Nanobody variants against a DUF7674 domain-containing protein

The target is a DUF7674 domain-containing protein from Pseudomonadota, and the sequence shown may be one domain of it.

Target sequence: METSCREFIDVLIQHSSRMRAVYHETVDYWSPDAPPATTLFAELGDKIAEDSGAEKNGINSEVFRLIEAAMTSGNDKLVTAVATGLIEAIAARISEDEQMRQRILPRLGEQSRKHLDAWLAG

Starting nanobody, the first parent sequence: EVQLVESGGGLVQPGGSLRLSCAASGGLSGTKYIGWFRQAPGKEREFVAAIRLAYGNTAYADSVKGRFTISADNSKNTAYLQMNSLKPEDTAVYYCAKYDESGTKDWGQGTLVTVSS

Co-folded model of the target and the binder:
Amino acid sequence: METSCREFIDVLIQHSSRMRAVYHETVDYWSPDAPPATTLFAELGDKIAEDSGAEKNGINSEVFRLIEAAMTSGNDKLVTAVATGLIEAIAARISEDEQMRQRILPRLGEQSRKHLDAWLAG
Amino acid sequence: EVQLVESGGGLVQPGGSLRLSCAASGGLSGTKYIGWFRQAPGKEREFVAAIRLAYGNTAYADSVKGRFTISADNSKNTAYLQMNSLKPEDTAVYYCAKYDESGTKDWGQGTLVTVSS
Repeated sequence: METSCREFIDVLIQHSSRMRAVYHETVDYWSPDAPPATTLFAELGDKIAEDSGAEKNGINSEVFRLIEAAMTSGNDKLVTAVATGLIEAIAARISEDEQMRQRILPRLGEQSRKHLDAWLAG
Repeated sequence: EVQLVESGGGLVQPGGSLRLSCAASGGLSGTKYIGWFRQAPGKEREFVAAIRLAYGNTAYADSVKGRFTISADNSKNTAYLQMNSLKPEDTAVYYCAKYDESGTKDWGQGTLVTVSS
């Protein structure tokens, strides 16, 4: 996995036990092979959508801040992994669930929202 | 039980195209991912592409991005790898793998792709 993506994952899982659980689950699932980076980011995005869409259990706001920081980082490989893996996984989930969409959209930063809206428009 | 059969390999010139198929005889029920891997003689198996069946999210190795496209047809229990702009370094035995929800992996026997002038 590219170094900037690895560093992002490391910070993310330090700030969220839910993200840490998904990370380890995905690594175990793909073992002995490494999970593809885009696949790992998609699993993280899927969990973010699932938990943030549910009223009972929200994802920590720091997770959303870290995602937007990655999207504004200027690091093309990191931006691509977050956008095409993580954000598009969120977009796929909210395209099927209006209530989830309304809960998640306000939590996304500007660059994240821009990518998600562009993907949803087609 | 679940058997994966790859097909579509062969000899092709550089710049050419091939489409590989991976048919799952036991069906794709309970499958989370289908992946393609490849192994050249004397080298370690390397990841090529994967698709998450629930939402169609795809992943590709950097070496094949823009040239290869993975897809799946759940009604036919088949995944595909469209390989365009083939290069000699793409020469390998290509394997598909099926990953179920519990993490159990099933592999096909492989199909040989040779890219040579």

Every structure and every effect on binding described here is inferred by computation; none has been observed in an experiment.

1. The first variant carries two changes, K32Y in CDR1 and R52L in CDR2, and is predicted to impair binding. In the parent sequence, K32 lies against the target's Y29 and forms a salt bridge with its E43, while R52 forms a salt bridge with its D46. Neither replacement has a dependable modelled position, so new contacts can't be read. Both changes remove a positive charge that faces an acidic target residue, which probably explains the loss, though this variant can't divide the blame between them. The parent sequence stays as it was.

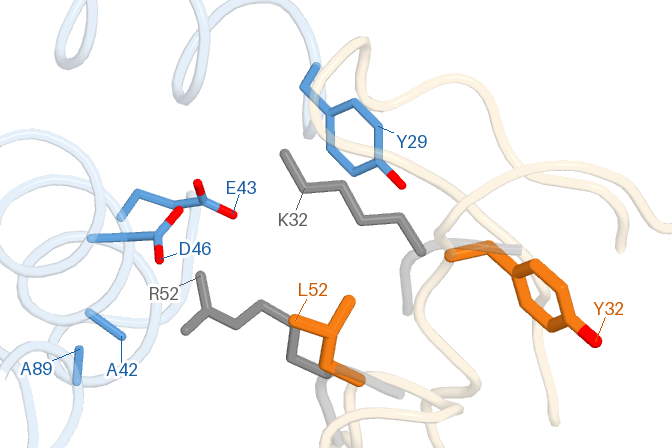
Close-up of K32Y and R52L laid onto the earlier design's pose, with the old side chains gray, the new ones orange and target residues Y29, A42, E43, D46 and A89 blue. Only one of the repeated predictions is pictured each time, with dashes for its possible hydrogen bonds; some don't hold up in repeat predictions, and the text doesn't count them.

2. Y33I, a single change in CDR1, is predicted to be deleterious. Y33 sits among the target's Y29, W30 and T39 and also hydrogen-bonds to E43. The model doesn't settle on a position for I33. Isoleucine is still greasy, but it has neither an aromatic ring nor a polar group to offer E43, and that is the likely weakness. The change is dropped.

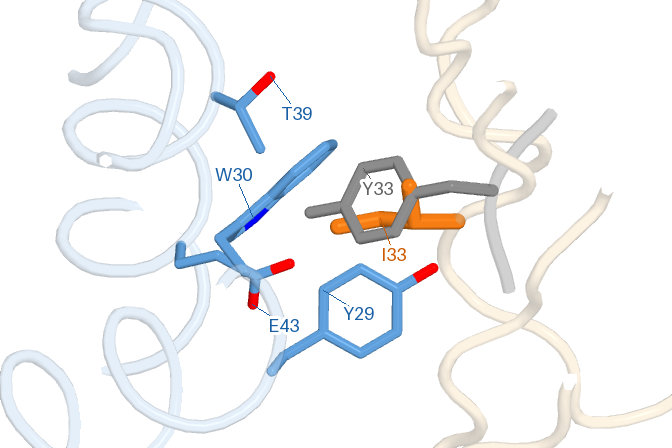
Close-up of Y33I with target residues Y29, W30, T39 and E43.

3. With K105Y, in CDR3, the variant is a poorer predicted binder than the parent sequence. The side chain of K105 hydrogen-bonds to the target's backbone at W30 and S31. Y105 can't be placed with confidence, so what replaces those bonds is unknown. Tyrosine is bulkier and carries no positive charge, and it may not be able to stand in for lysine here. K105 is retained.

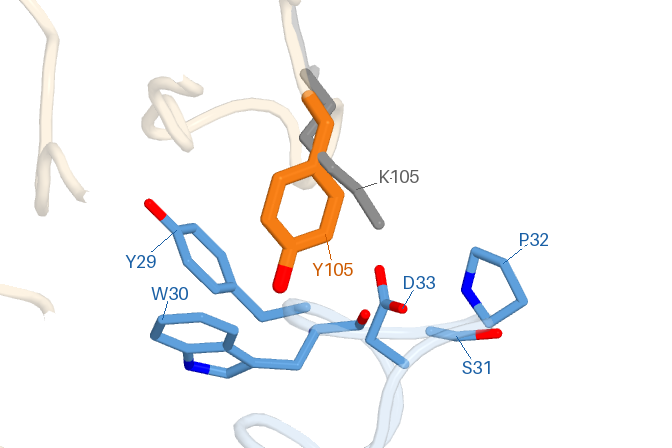
Close-up of K105Y laid onto the earlier design's pose, with target residues Y29, W30, S31, P32 and D33.

4. Y33A returns to the CDR1 tyrosine, and the modelled interface deteriorates. The parent's contacts with the target's Y29, W30 and T39, and its hydrogen bond to E43, all depend on a large side chain with a polar end. Alanine is little more than a stub, and its modelled placement is unreliable. The simplest inference is that it is too small to cover the same surface. Y33 remains.

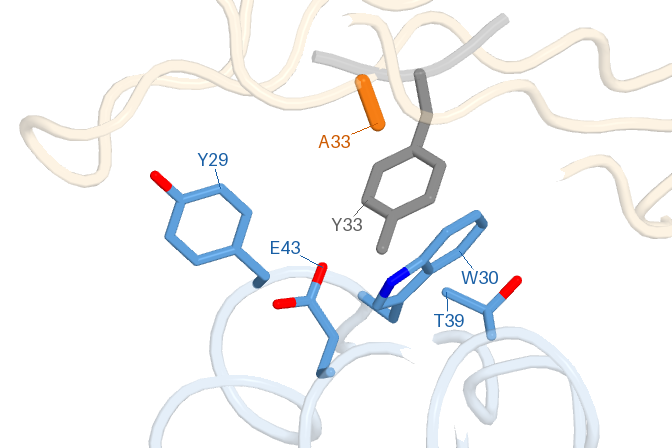
Close-up of Y33A with target residues Y29, W30, T39 and E43.

5. Y33K, at the same CDR1 position, is predicted to impair binding. On paper, a lysine could pair its positive charge with the target's E43, where Y33 makes a hydrogen bond. No trustworthy position emerges for K33, however, so there is no sign that it does. Lysine lacks the aromatic ring that Y33 sets against Y29 and W30, and charge alone probably doesn't make up for that. The parent sequence is unchanged.

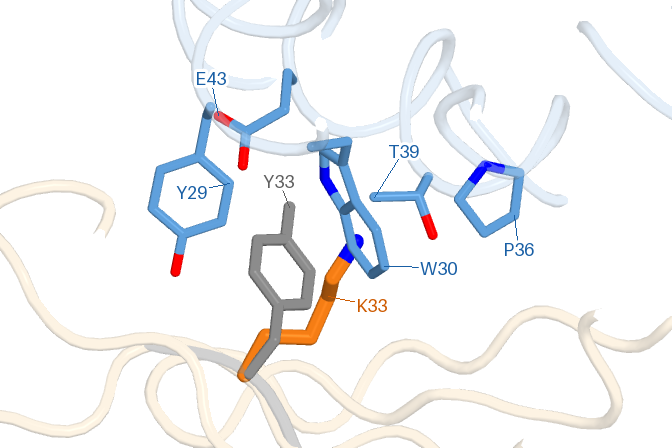
Close-up of Y33K laid onto the earlier design's pose, with target residues Y29, W30, P36, T39 and E43.

6. R52Y, a lone change in CDR2, is predicted to be deleterious. R52 forms a salt bridge with the target's D46, and the model gives no firm position for the tyrosine that replaces it. Tyrosine is large and partly polar but uncharged, so the likely cost is the lost pairing with D46. This result also shows that a change at 52 can do harm without any change at K32. R52 is kept.

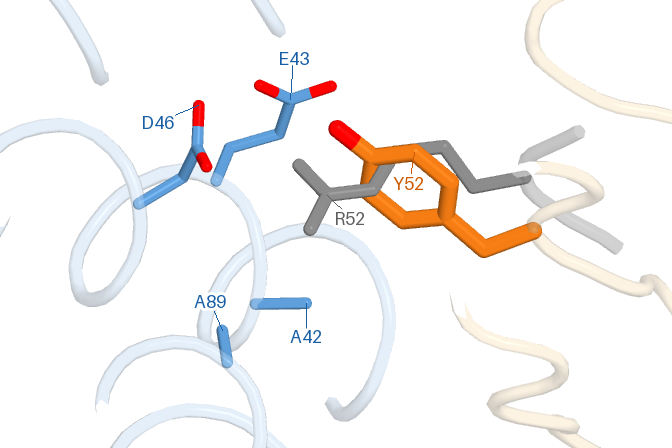
Close-up of R52Y with target residues A42, E43, D46 and A89.

7. Y99F, in CDR3, gives a better predicted binder than the parent sequence. Y99 rests against the target's Y29 and W30, and its backbone hydrogen-bonds to Y29. F99 keeps the contacts with both aromatic residues, although the backbone bond is no longer seen. The tyrosine's hydroxyl has no listed partner on the target, so phenylalanine may simply suit this greasy spot better. Y99F is carried forward into the parent sequence.

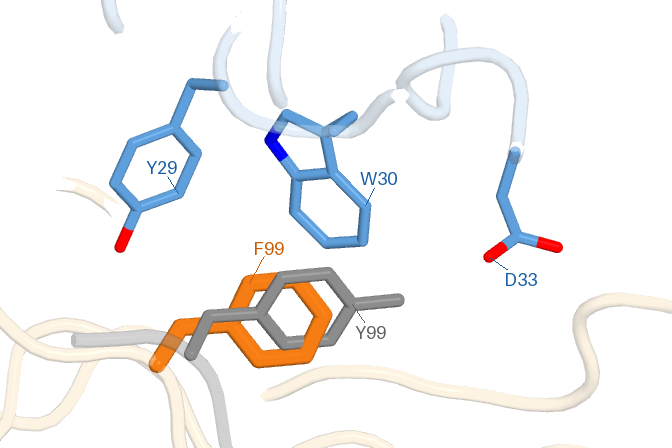
Close-up of Y99F with target residues Y29, W30 and D33.

8. A50T in CDR2 and E101R in CDR3 are made together, and the pair is predicted to be neutral. A50 only grazes the target's W30, whereas the larger T50 makes fuller contact with it. At 101, glutamate and arginine alike stay at the margin of Y29. The added contact at W30 brings no overall predicted gain, and because the changes come as a pair, their separate effects are unknown. Neither is carried forward.

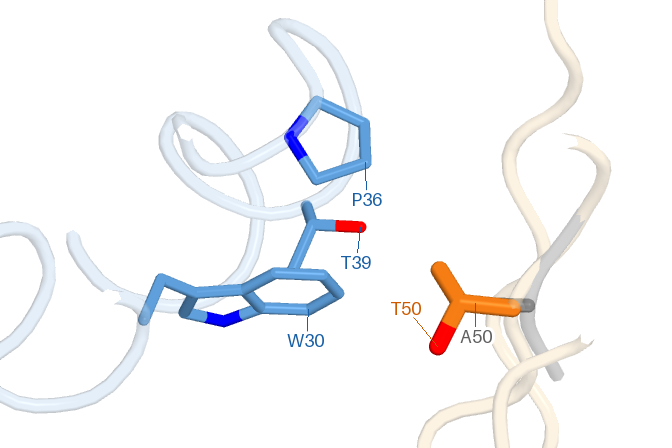
Close-up of A50T with target residues W30, P36 and T39.

9. Y55K, in CDR2, is predicted to impair binding. Y55 lies against the target's A92 and R93. In the model, K55 brings a second positive charge close to R93. Repulsion between like charges, together with the loss of the aromatic ring, is a reasonable explanation. Y55 stays in the parent sequence.

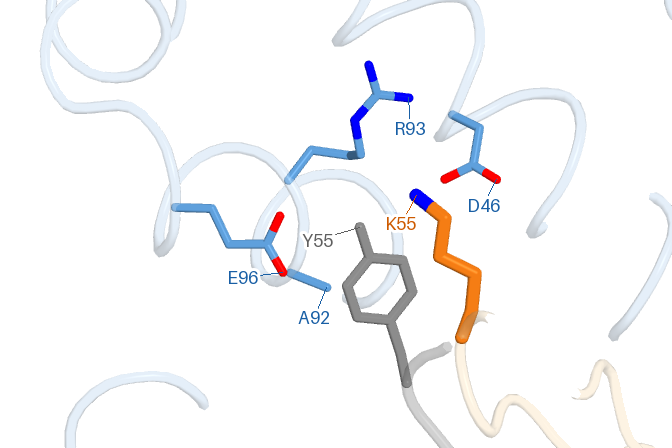
Close-up of Y55K with target residues D46, A92, R93 and E96.

10. G103W puts the largest natural side chain in place of the smallest residue, in CDR3, and the variant is a poorer predicted binder. G103 makes only slight contact with the target's Y29, so little is there to be lost. W103 has no reliable modelled position. Its bulk may be hard to accommodate in this part of the loop, but the contacts don't show where any clash would fall. The change is not kept.

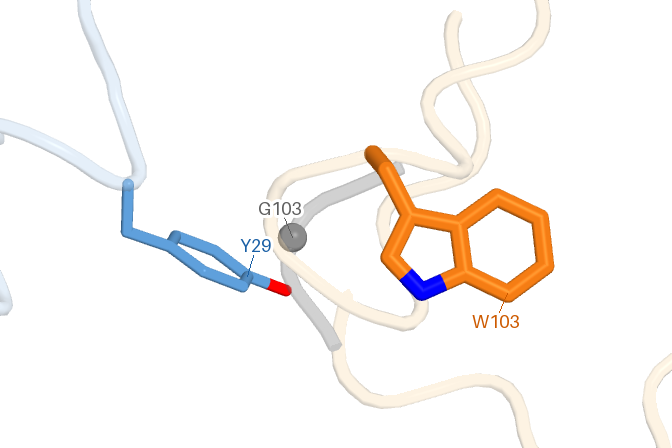
Close-up of G103W laid onto the earlier design's pose, with target residue Y29.

11. D100T, in CDR3, leaves predicted binding about the same. The binder's backbone at 100 hydrogen-bonds to the target's Y29 before and after the change, so the main contact here doesn't depend on the aspartate side chain. R52 also comes to rest against D46, with no clear overall benefit. The parent sequence still has D100.

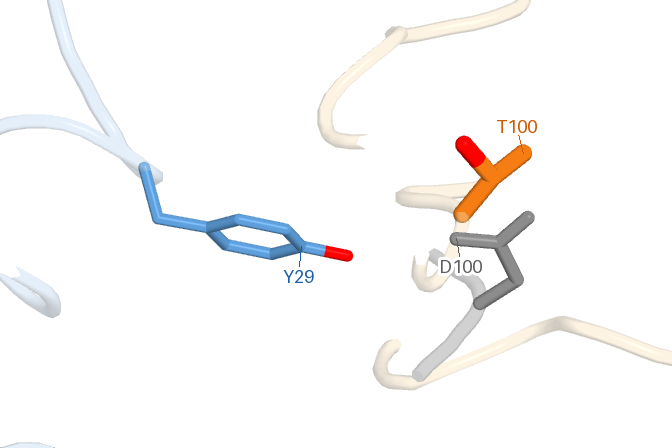
Close-up of D100T with target residue Y29.

12. D100T and E101K, neighbours in CDR3, are made together, and the modelled interface improves. The backbone hydrogen bond to the target's Y29 passes from position 100 to K101, and T100 has no lasting contact of its own. In CDR2, A50 now touches W30, R52 touches D46 and N57 touches A42. Since D100T alone is about neutral, the gain appears to need E101K, though E101K is never tested alone. The listed bond comes from the backbone, so the contacts don't explain why lysine should help. Both changes join Y99F in the parent sequence.

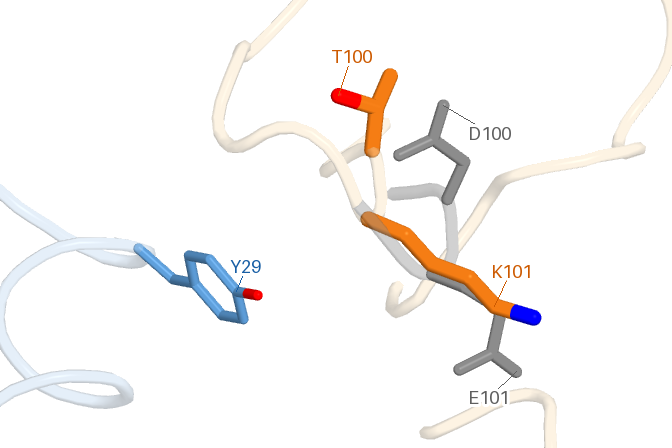
Close-up of D100T and E101K with target residue Y29.

13. G103D, in CDR3, is predicted to improve binding by a large margin. Where G103 scarcely meets the target's Y29, D103 forms a backbone-to-backbone hydrogen bond with D28, and the neighbouring S102 also touches D28. In exchange, K101 loses its backbone bond to Y29, and K105 loses its contact with W30. One new bond set against these losses doesn't account for so large a gain, and an acidic side chain near D28 is not an obvious match by charge. The result is clearer than its cause. G103D is carried forward.

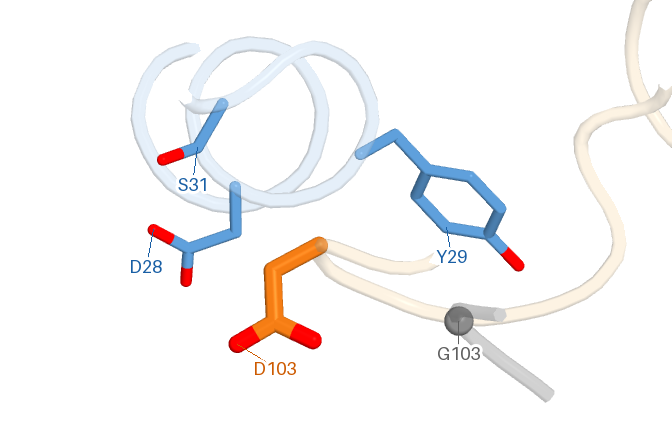
Close-up of G103D, with the old binder laid onto the new pose and target residues D28, Y29 and S31.

14. N57Y, in CDR2, is predicted to be beneficial. N57 touches only A42 of the target, while Y57 reaches A42, D46 and A89 and hydrogen-bonds to D46. Nearby, Y55 gains contact with E96 but gives up A92, and R52 no longer rests against E43 or D46. The larger aromatic side chain covers more of the target and still has a polar group for D46, which probably outweighs those losses. N57Y enters the parent sequence.

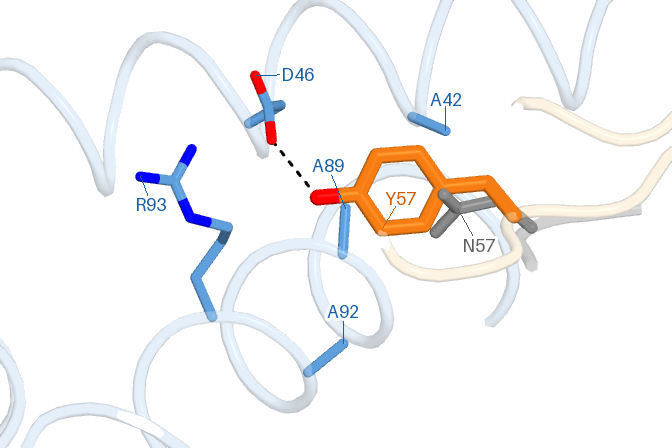
Close-up of N57Y with target residues A42, D46, A89, A92 and R93.

15. Y33T revisits CDR1 in the updated parent sequence, and the variant is a far poorer predicted binder. Y33 still contacts the target's Y29, W30 and T39 and hydrogen-bonds to E43. Threonine has a hydroxyl too, but it is small and not aromatic, and its modelled position is not dependable. A polar group without the ring therefore seems insufficient. Y33 is kept.

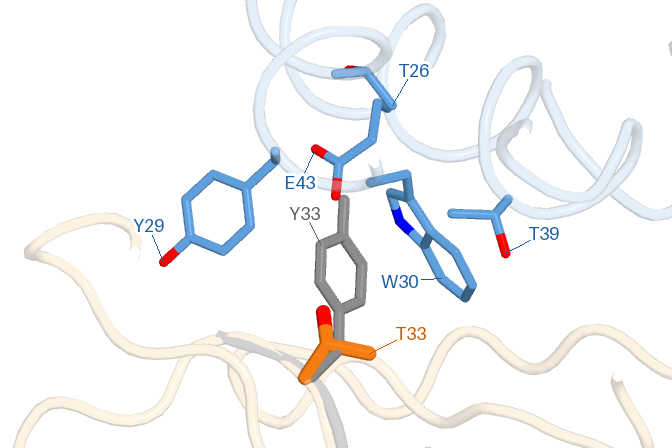
Close-up of Y33T laid onto the earlier design's pose, with target residues T26, Y29, W30, T39 and E43.

16. Y55L, in CDR2, is predicted to be strongly deleterious. Y55 hydrogen-bonds to the target's R93 and lies against R93 and E96; L55 touches D46 instead. The effects spread: K32 trades its salt bridge with E43 for one with E25, and R52 loses its salt bridge with D46 while coming into contact with E43. Leucine is greasy and can't hydrogen-bond through its side chain, a poor match for this charged patch. Y55 stays.

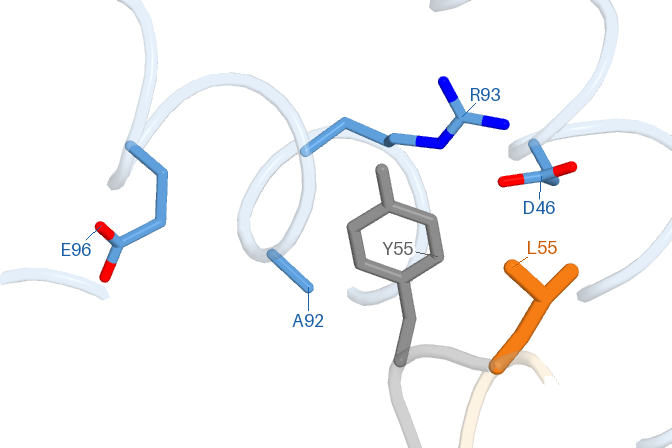
Close-up of Y55L with target residues D46, A92, R93 and E96.

The best predicted binder overall is the variant that adds N57Y to Y99F, D100T, E101K and G103D. It is predicted to bind far better than the starting nanobody, and its modelled interface is confident.

Final sequence: EVQLVESGGGLVQPGGSLRLSCAASGGLSGTKYIGWFRQAPGKEREFVAAIRLAYGYTAYADSVKGRFTISADNSKNTAYLQMNSLKPEDTAVYYCAKFTKSDTKDWGQGTLVTVSS

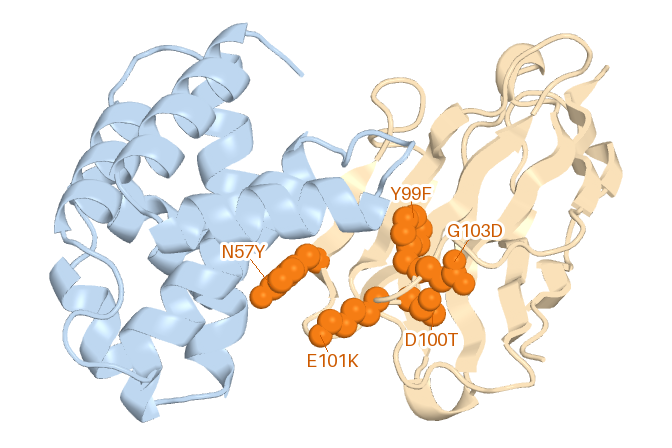
The whole final complex, with the target pale blue, the binder pale orange and the side chains that differ from the start shown as orange spheres.

What this target wants from a binder, as far as these predictions go, is aromatic side chains set among well-placed positive charges. At 33, the models favor tyrosine: isoleucine, alanine, lysine and threonine all do worse, which suggests that the ring against Y29 and W30 and the polar contact with E43 both matter. At 99, an aromatic residue without the hydroxyl is preferred.

In CDR2, the predictions favor keeping arginine at 52, facing the acidic E43 and D46. K32 also pairs with E43, but it is changed only alongside R52, so its own importance is unproven. Tyrosine is favored at 55, beside R93 and E96, where both lysine and leucine do worse, and at 57, where it reaches A42, D46 and A89.

In CDR3, lysine is favored at 105, where it bonds to the backbone of W30 and, in the final model, pairs with D33. Position 103 favors aspartate over glycine, for reasons the contacts leave open, while tryptophan there fares badly. Threonine at 100 is neutral alone and helpful only together with lysine at 101.

The predictions advise against trimming the aromatic residues at 33 and 55, removing the positive charge at 52 or 105, placing a positive charge beside R93, or forcing bulk into position 103.